Antibody substitutions at the surface of thioredoxin

The target is a bacterial thioredoxin, a small protein that reduces disulfide bonds. The site spans helix, strand and loop residues and mixes nonpolar surface with charged side chains.

Target sequence: MVELTKENFDAEVKESALPVLVDFWGPKCGPCMALLPSVEEMAKEFDGRVKFCSVDVSGNRRVAIANKVMGIPAFLFWKDGAEVARISGGDATLEKIRENVEALLK

Starting antibody Fv: VH: QVQLVQSGAEVKKPGASVKVSCKAFGYTFTDYGIHWVRQAPGQGLEWVGWIDPDSGTTRYAQKFQGRVTMTRDTSISTAYMELSRLRSDDTAVYYCARIKAINDAILESWGQGTMVTVSS VL: DIQMTQSPSSVSASVGDRVTIACQASQYIRNRLNWYQQRPGKAPQLLIYKASTLQSGVPSRFSGSGSGTDFTLTINSLQPEDFATYYCQQGLTKPLTFGGGTKLEIK

Predicted complex (target, then binder):
Amino acid sequence: MVELTKENFDAEVKESALPVLVDFWGPKCGPCMALLPSVEEMAKEFDGRVKFCSVDVSGNRRVAIANKVMGIPAFLFWKDGAEVARISGGDATLEKIRENVEALLK
Amino acid sequence: QVQLVQSGAEVKKPGASVKVSCKAFGYTFTDYGIHWVRQAPGQGLEWVGWIDPDSGTTRYAQKFQGRVTMTRDTSISTAYMELSRLRSDDTAVYYCARIKAINDAILESWGQGTMVTVSS
Amino acid sequence: DIQMTQSPSSVSASVGDRVTIACQASQYIRNRLNWYQQRPGKAPQLLIYKASTLQSGVPSRFSGSGSGTDFTLTINSLQPEDFATYYCQQGLTKPLTFGGGTKLEIK
């Protein structure tokens, strides 16, 4: 997965030729850490079709604020330079993440 | 060129305190976190704690909580680690290390180490 | 806390050999794994960060691999100056924790 900071967010997400998933996470977030192995596997499955990026909010609070991420886990779905969907908190299940990733490809 | 220069070796008795200094050169001191790591003779590396020189915020390993204090003086670009109620198993080389800019858990530059010997 | 298990604890090898050192985390740490080299009597030096990225000035005979819980440091074509102890360290969360070290001895 691509690690995002304030320096590369626009280039990697807004200017991406591929649809993008952005995973807002933190090392002290239990639900985030439980999802990450599966999200990393999904990133391999969709390699070349959907770009998977992550933001460690513990060191990138400004990126979280700029994207109005109020709590984690949060998954933002981008296409053609615009956010088209997001899921967060208890709605951030692997099933719903996959549904939104597949929706980016239609 | 980044350099961290630590204070000289110390010999202490059990129950005393030691304060180790770490002076930074070649960069803006307040921009980079400082970790403290110790190494007992013939042993591996053990994390003691961390300080953000800008805010003065600290985190300590649980085993040192209540006995260690990390401070800094930004006017002289110097970090300090004070360990109190010393015991013989505190005998170690104490290192300060500066983070890499991209991540506060990557220990890019290390001081030369300060030997602290605790003996009765 | 995240425990780091490093193996072997020591290895003897000849100049020109390929050496591998393993490091295992007690839980998932993504790529947040760093490697350090410590020569006798010296401070540790950063060798590899984020599992596989070489620190500036580190020779290309060093490489790192792995993600999740299982990581490997590889030294290709061992040189005399590579005689040192090597430590892995997880950088996912504080407290930072280190492997027990691997002492590399040159035959």

Target W25, P27, M33, L36 and P37 supply the nonpolar surface, while E3, E40 and K28 carry charges. Antibody residues are marked VH or VL, and unmarked residues belong to thioredoxin. Numbering is sequential along each chain. All structures and binding effects are model predictions, so experiments could disagree. Each variant is built from and compared with the incumbent, the best design so far.

The first variant is VL R30N + VL L92I. VL R30 lies against W25 and L36, forms a salt bridge with E40 and hydrogen-bonds to S54, while VL L92 touches W25, P27 and M33. The predicted effect is strongly negative, and no reliable pose emerges. Asparagine lacks arginine's reach and charge, and isoleucine branches nearer the backbone than leucine, so either could be responsible.

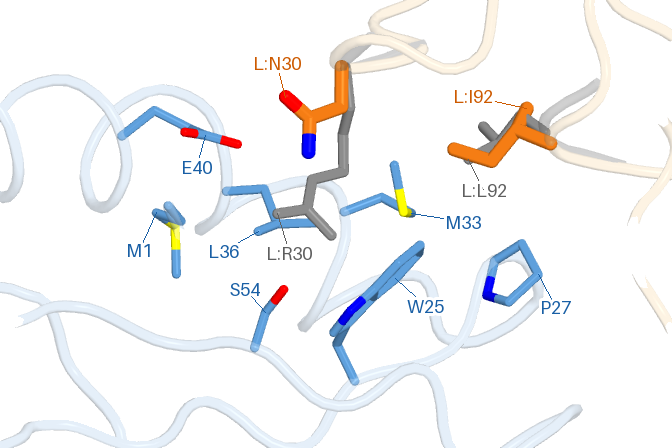
VL R30N + VL L92I overlaid on the earlier pose near W25, M33 and E40, with old side chains gray, new ones orange and target residues blue. Here and below, any dashes link polar atoms that lie close in one sampled model; some don't hold up in repeat predictions, and the text doesn't count them.

VH I99G + VH D104S changes two CDR-H3 residues that have no steady target contact. The predicted effect is neutral, and the starting design stays. Neither replacement makes contact. Elsewhere, VL Y28 gains a hydrogen bond to E40, VL K94 gains a backbone one to K28, VH R59 leaves the like-charged K28, and VL R32 loses its packing against W25. These shifts may offset one another.

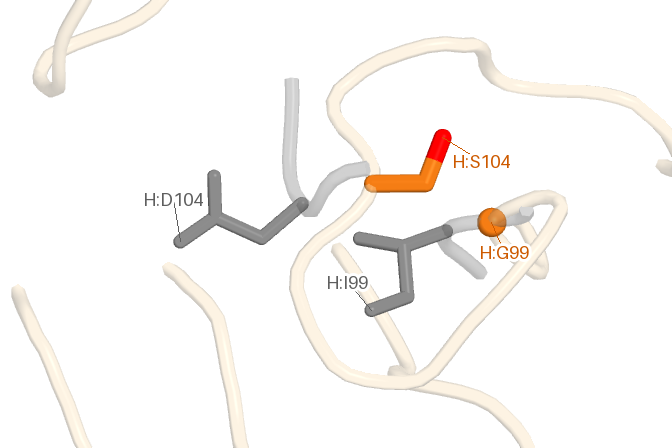
VH I99G + VH D104S, with no target residue near enough to draw.

In VL Y28F + VL R32W, the outgoing tyrosine rests on L36 and P37, and the arginine pairs with E3 and touches W25. The modelled interface deteriorates sharply, leaving the pose uncertain. Trading a salt bridge for a bulky ring is a plausible cause, though the missing tyrosine hydroxyl may contribute.

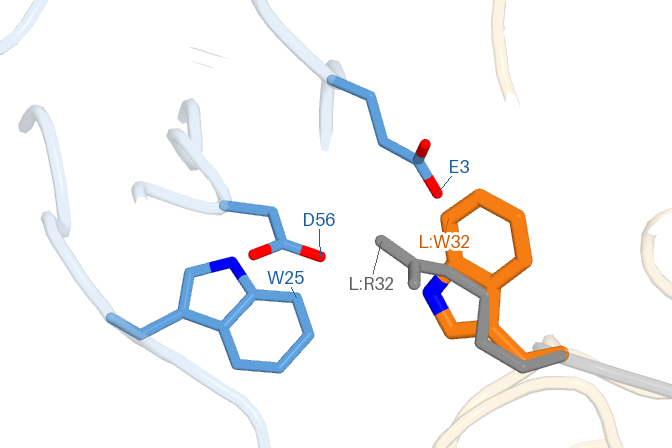
VL R32W overlaid on the earlier pose beside E3, W25 and D56.

VL R30I alone removes the arginine that spans W25, L36, E40 and S54. Its predicted effect is negative, with no dependable pose. Isoleucine can pack but cannot form the salt bridge or side-chain hydrogen bond, suggesting that hydrophobicity is not enough here.

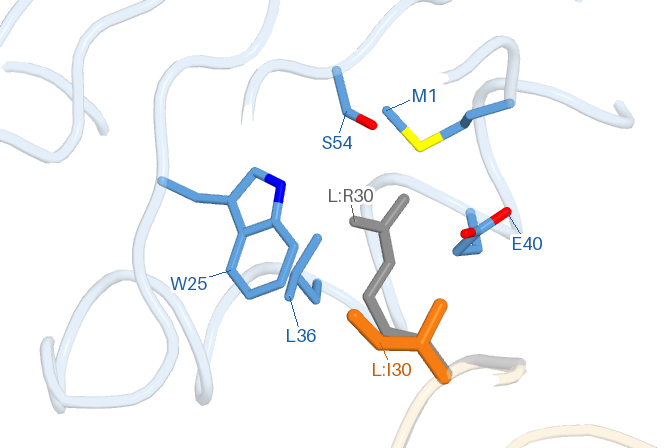
VL R30I among W25, L36, E40 and S54.

Next comes VH R59S + VL R30W + VL R32G. VH R59 sits near the positive K28, while the VL arginines touch W25 and pair with E40 and E3, respectively. The modelled interface deteriorates severely, and the antibody cannot be placed with confidence. Losing both salt bridges probably outweighs any relief of repulsion.

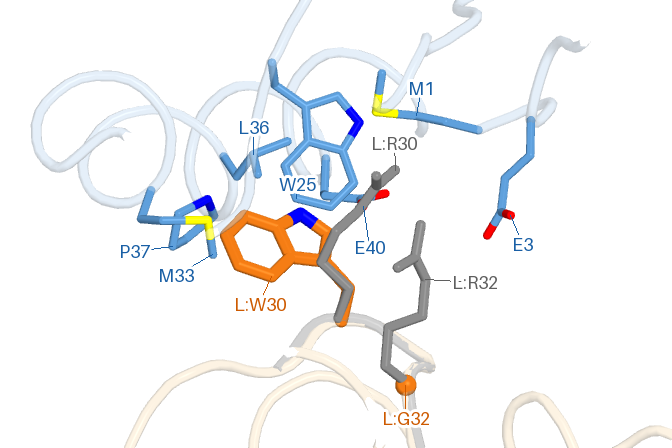
VL R30W + VL R32G superimposed on the earlier pose near E3, W25 and E40.

VL T93D replaces a CDR-L3 threonine resting on P27. The modelled interface improves, and this variant becomes the incumbent. Aspartate keeps the P27 contact and adds packing and a salt bridge with K28. The likely benefit is a complementary charge beside the target lysine, with little change in size.

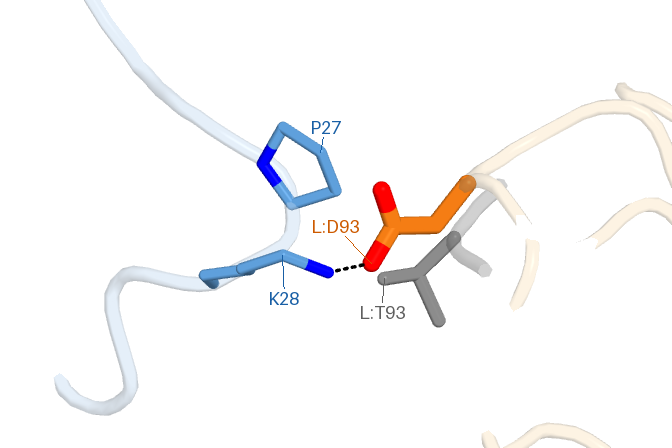
VL T93D beside P27 and K28.

VH N103R + VL R30F + VL K50A alters an asparagine that grazes E3, the arginine paired with E40, and a lysine that forms a salt bridge with E3 in this incumbent. A strongly negative predicted effect follows, without a trustworthy pose. Neither phenylalanine nor alanine can pair with an acid, which may explain the loss.

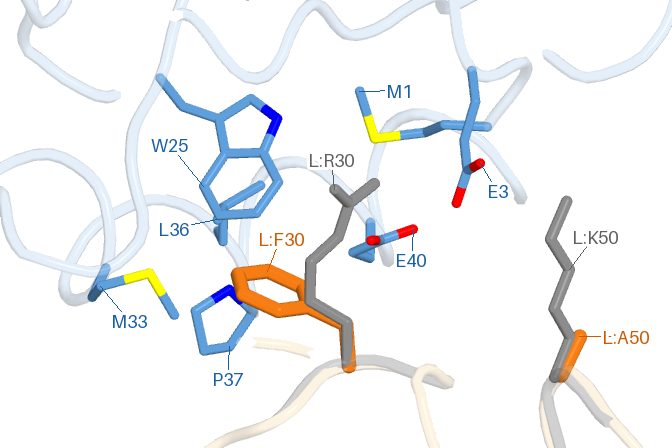
VL R30F + VL K50A overlaid on the earlier pose near E3, W25 and E40.

VL L92F exchanges the leucine nestled against W25, P27 and M33. The modelled interface deteriorates markedly, and no convincing pose remains. Both side chains are nonpolar, so the likely problem is shape: a larger, rigid ring may not fit this patch.

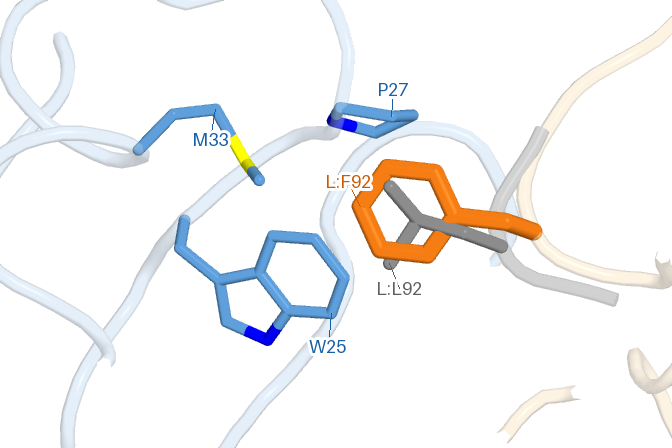
VL L92F with W25, P27 and M33.

In VL Y28R + VL R30Y + VL K94R, the original tyrosine touches P37, the arginine contacts W25, L36, E40 and S54, and the lysine brushes K28. The predicted effect is heavily negative. With the pose unresolved, one inference is that an arginine elsewhere in CDR-L1 cannot stand in for VL R30.

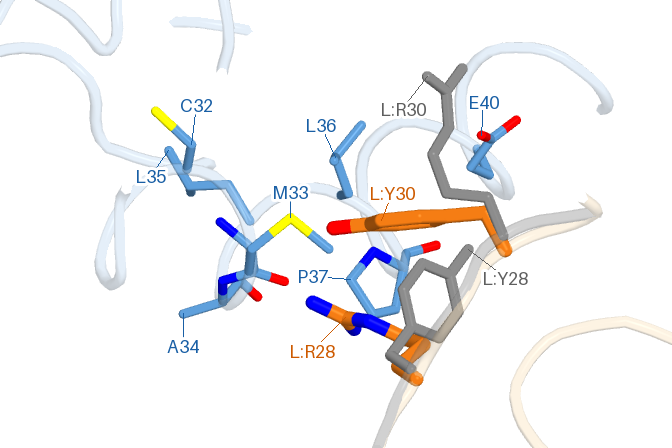
VL Y28R + VL R30Y placed on the earlier pose near L36, P37 and E40.

VL K50N + VL L92M replaces the lysine paired with E3 and the leucine on W25, P27 and M33. Here the modelled interface deteriorates. Asparagine makes no lasting contact, and methionine keeps W25 and M33 but misses P27. Either the lost salt bridge or the reduced packing could account for this.

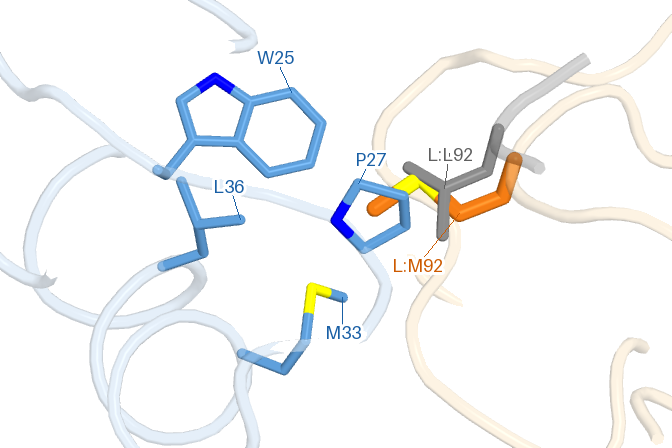
VL L92M beside W25, P27, M33 and L36.

VH D31R + VH I102T + VL D93P changes two VH residues without stable contacts and the aspartate that engages P27 and K28. The predicted effect is strongly negative, and the pose is unreliable. Proline removes the charge facing K28 and may also distort CDR-L3, although the VH substitutions cannot be ruled out.

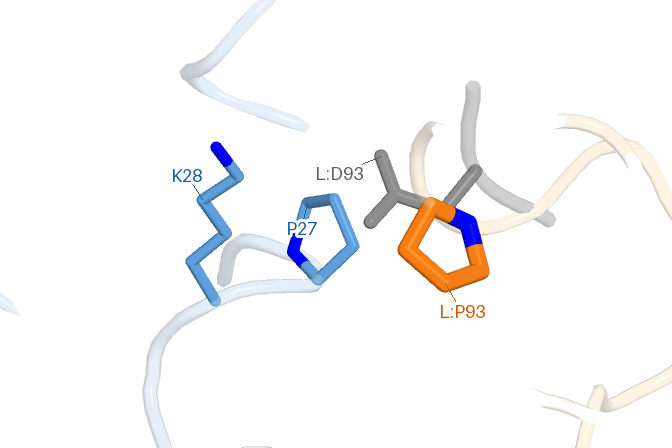
VL D93P next to P27 and K28.

VL Y28H + VL R30T + VL L92H replaces the tyrosine on P37, the arginine paired with E40, and the leucine on W25, P27 and M33. The modelled interface deteriorates greatly, with no settled pose. Histidine may be too polar for these surfaces, and threonine offers E40 no charge.

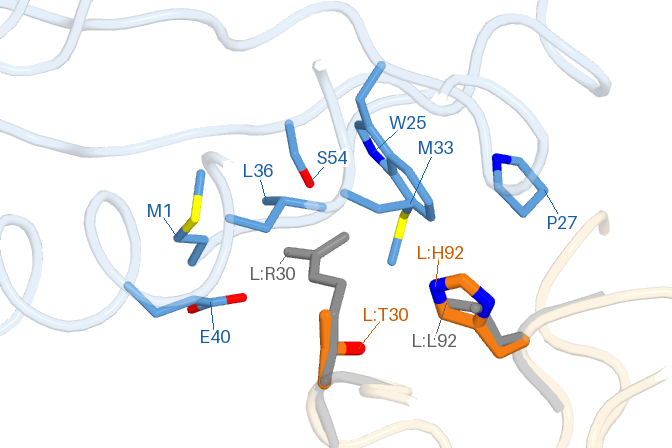
VL R30T + VL L92H overlaid on the earlier pose near W25, M33 and E40.

With VL Y28L + VL L92I, the affected contacts are the tyrosine's with P37 and the leucine's with W25, P27 and M33. The predicted effect is very negative, and placement is again uncertain. Both replacements are hydrophobic and VL R30 remains, which points to shape at one or both positions.

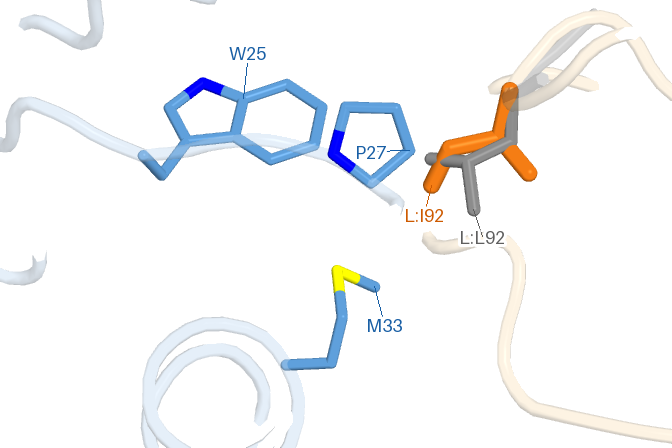
VL L92I set on the earlier pose beside W25, P27 and M33.

VH T57E + VL R32K + VL K94L changes a threonine without steady contact, the arginine on E3 and W25, and the lysine that skims K28. The predicted effect is positive, and all three substitutions carry forward. VL K32 keeps the E3 salt bridge without touching W25, VL L94 makes a backbone hydrogen bond to K28, and VH E57 forms no regular contact. VL K50 loses its bridge to E3. Less positive charge around K28 may help, but no substitution can be credited alone.

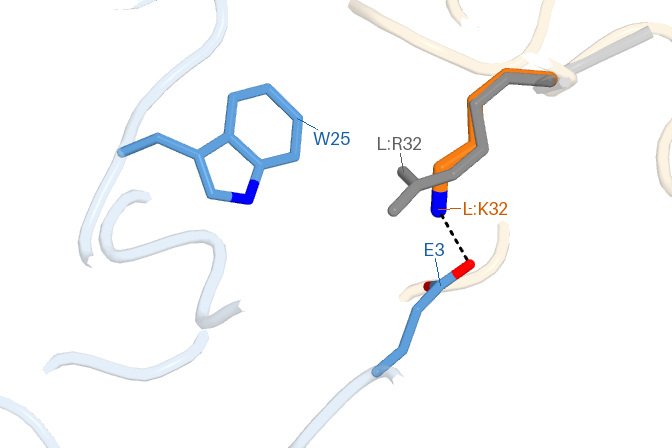
VL R32K with E3 and W25.

VL R30N now appears by itself, replacing the arginine that still contacts W25, L36, E40 and S54. The modelled interface deteriorates steeply and yields no credible pose. This substitution is therefore sufficient for a large loss, probably because a short, neutral amide cannot span those partners.

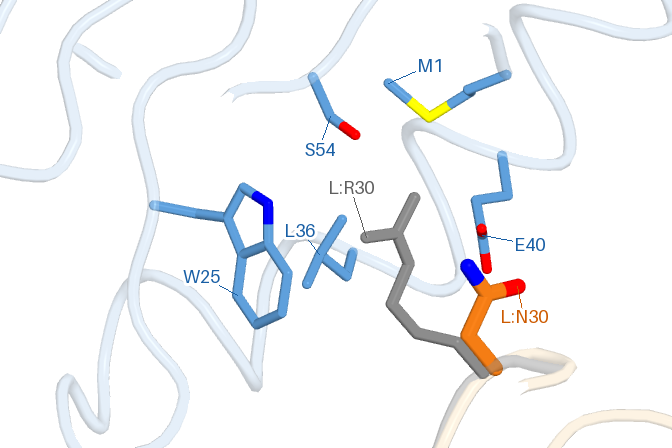
VL R30N overlaid on the earlier pose among W25, L36, E40 and S54.

In VH N103K + VL R30K + VL L92I, the asparagine hydrogen-bonds to the G59 backbone, the arginine has its usual partners, and the leucine touches W25 and P27. The predicted effect is strongly negative. VH K103 preserves the G59 bond. VL K30 still lies against W25 and L36 but loses E40 and S54, and VL I92 retains only W25. Lysine's charge apparently cannot replace the hydrogen-bonding geometry of arginine, though the thinner packing may also matter.

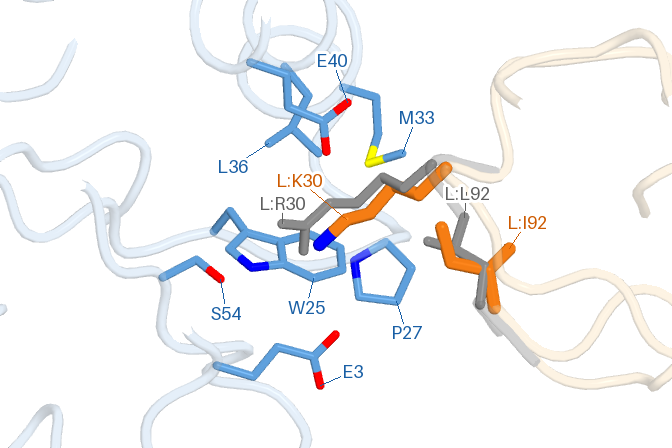
VL R30K + VL L92I near W25, P27, E40 and S54.

VH A105K + VL L94E replaces an alanine with no persistent contact and the leucine that has a backbone hydrogen bond to K28. The modelled interface improves, giving a new incumbent with both substitutions. VL E94 keeps that bond, and VH K105 makes no steady contact, so their contacts do not explain the gain. Longer-range attraction between glutamate and K28 is one possibility.

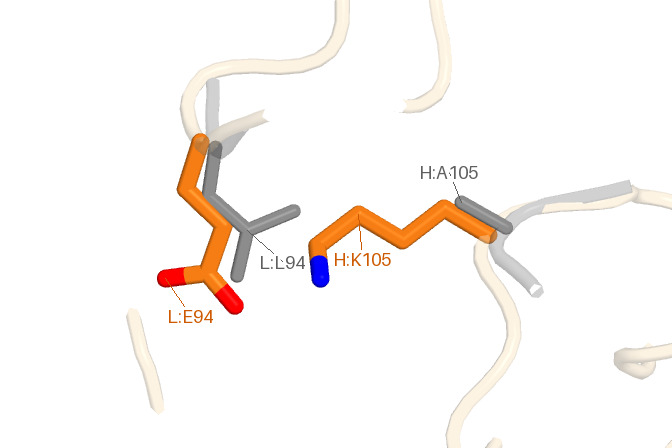
VH A105K + VL L94E, with no target residue close enough to show.

VH N103G + VL Y28V + VL R30N removes an asparagine now hydrogen-bonded to G59 and N60, a tyrosine that touches L36 and P37 and hydrogen-bonds to E40, and the arginine paired with E40. The modelled interface deteriorates badly, leaving no clear pose. VL R30N does comparable damage alone, so the cost of the other two is unknown.

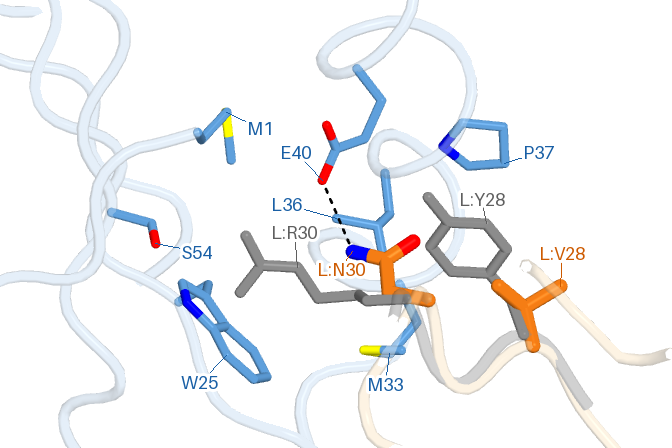
VL Y28V + VL R30N near W25, L36, P37 and E40.

The best design overall carries VH T57E + VH A105K + VL R32K + VL T93D + VL K94E. Its modelled interface improves greatly on the start and is predicted with confidence.

Final sequence: VH: QVQLVQSGAEVKKPGASVKVSCKAFGYTFTDYGIHWVRQAPGQGLEWVGWIDPDSGETRYAQKFQGRVTMTRDTSISTAYMELSRLRSDDTAVYYCARIKAINDKILESWGQGTMVTVSS VL: DIQMTQSPSSVSASVGDRVTIACQASQYIRNKLNWYQQRPGKAPQLLIYKASTLQSGVPSRFSGSGSGTDFTLTINSLQPEDFATYYCQQGLDEPLTFGGGTKLEIK

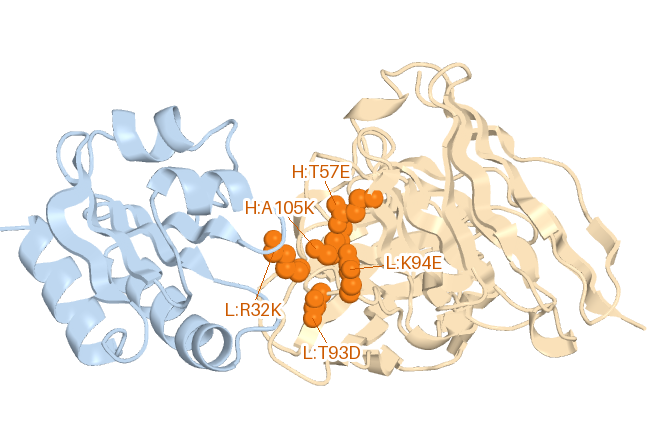
The final complex, with thioredoxin pale blue, the antibody pale orange and side chains that differ from the start as orange spheres.

The predictions favor an interface carried by CDR-L1 and CDR-L3. Arginine is preferred at VL 30, where it combines packing against W25 and L36 with polar bonds to E40 and S54. Leucine at VL 92 suits W25, P27 and M33. Tyrosine at VL 28 covers L36 and P37, and VH N103 reaches G59 and N60, though neither is tested alone.

The favored charges are positive at VL 32, facing E3, and negative at VL 93, facing K28. Glutamate is accommodated at VL 94, but its benefit, like those of VH E57 and VH K105, is not isolated. The predictions argue against replacing VL R30, reshaping VL L92 even with another hydrophobic residue, or removing the charged partners of E3 and K28.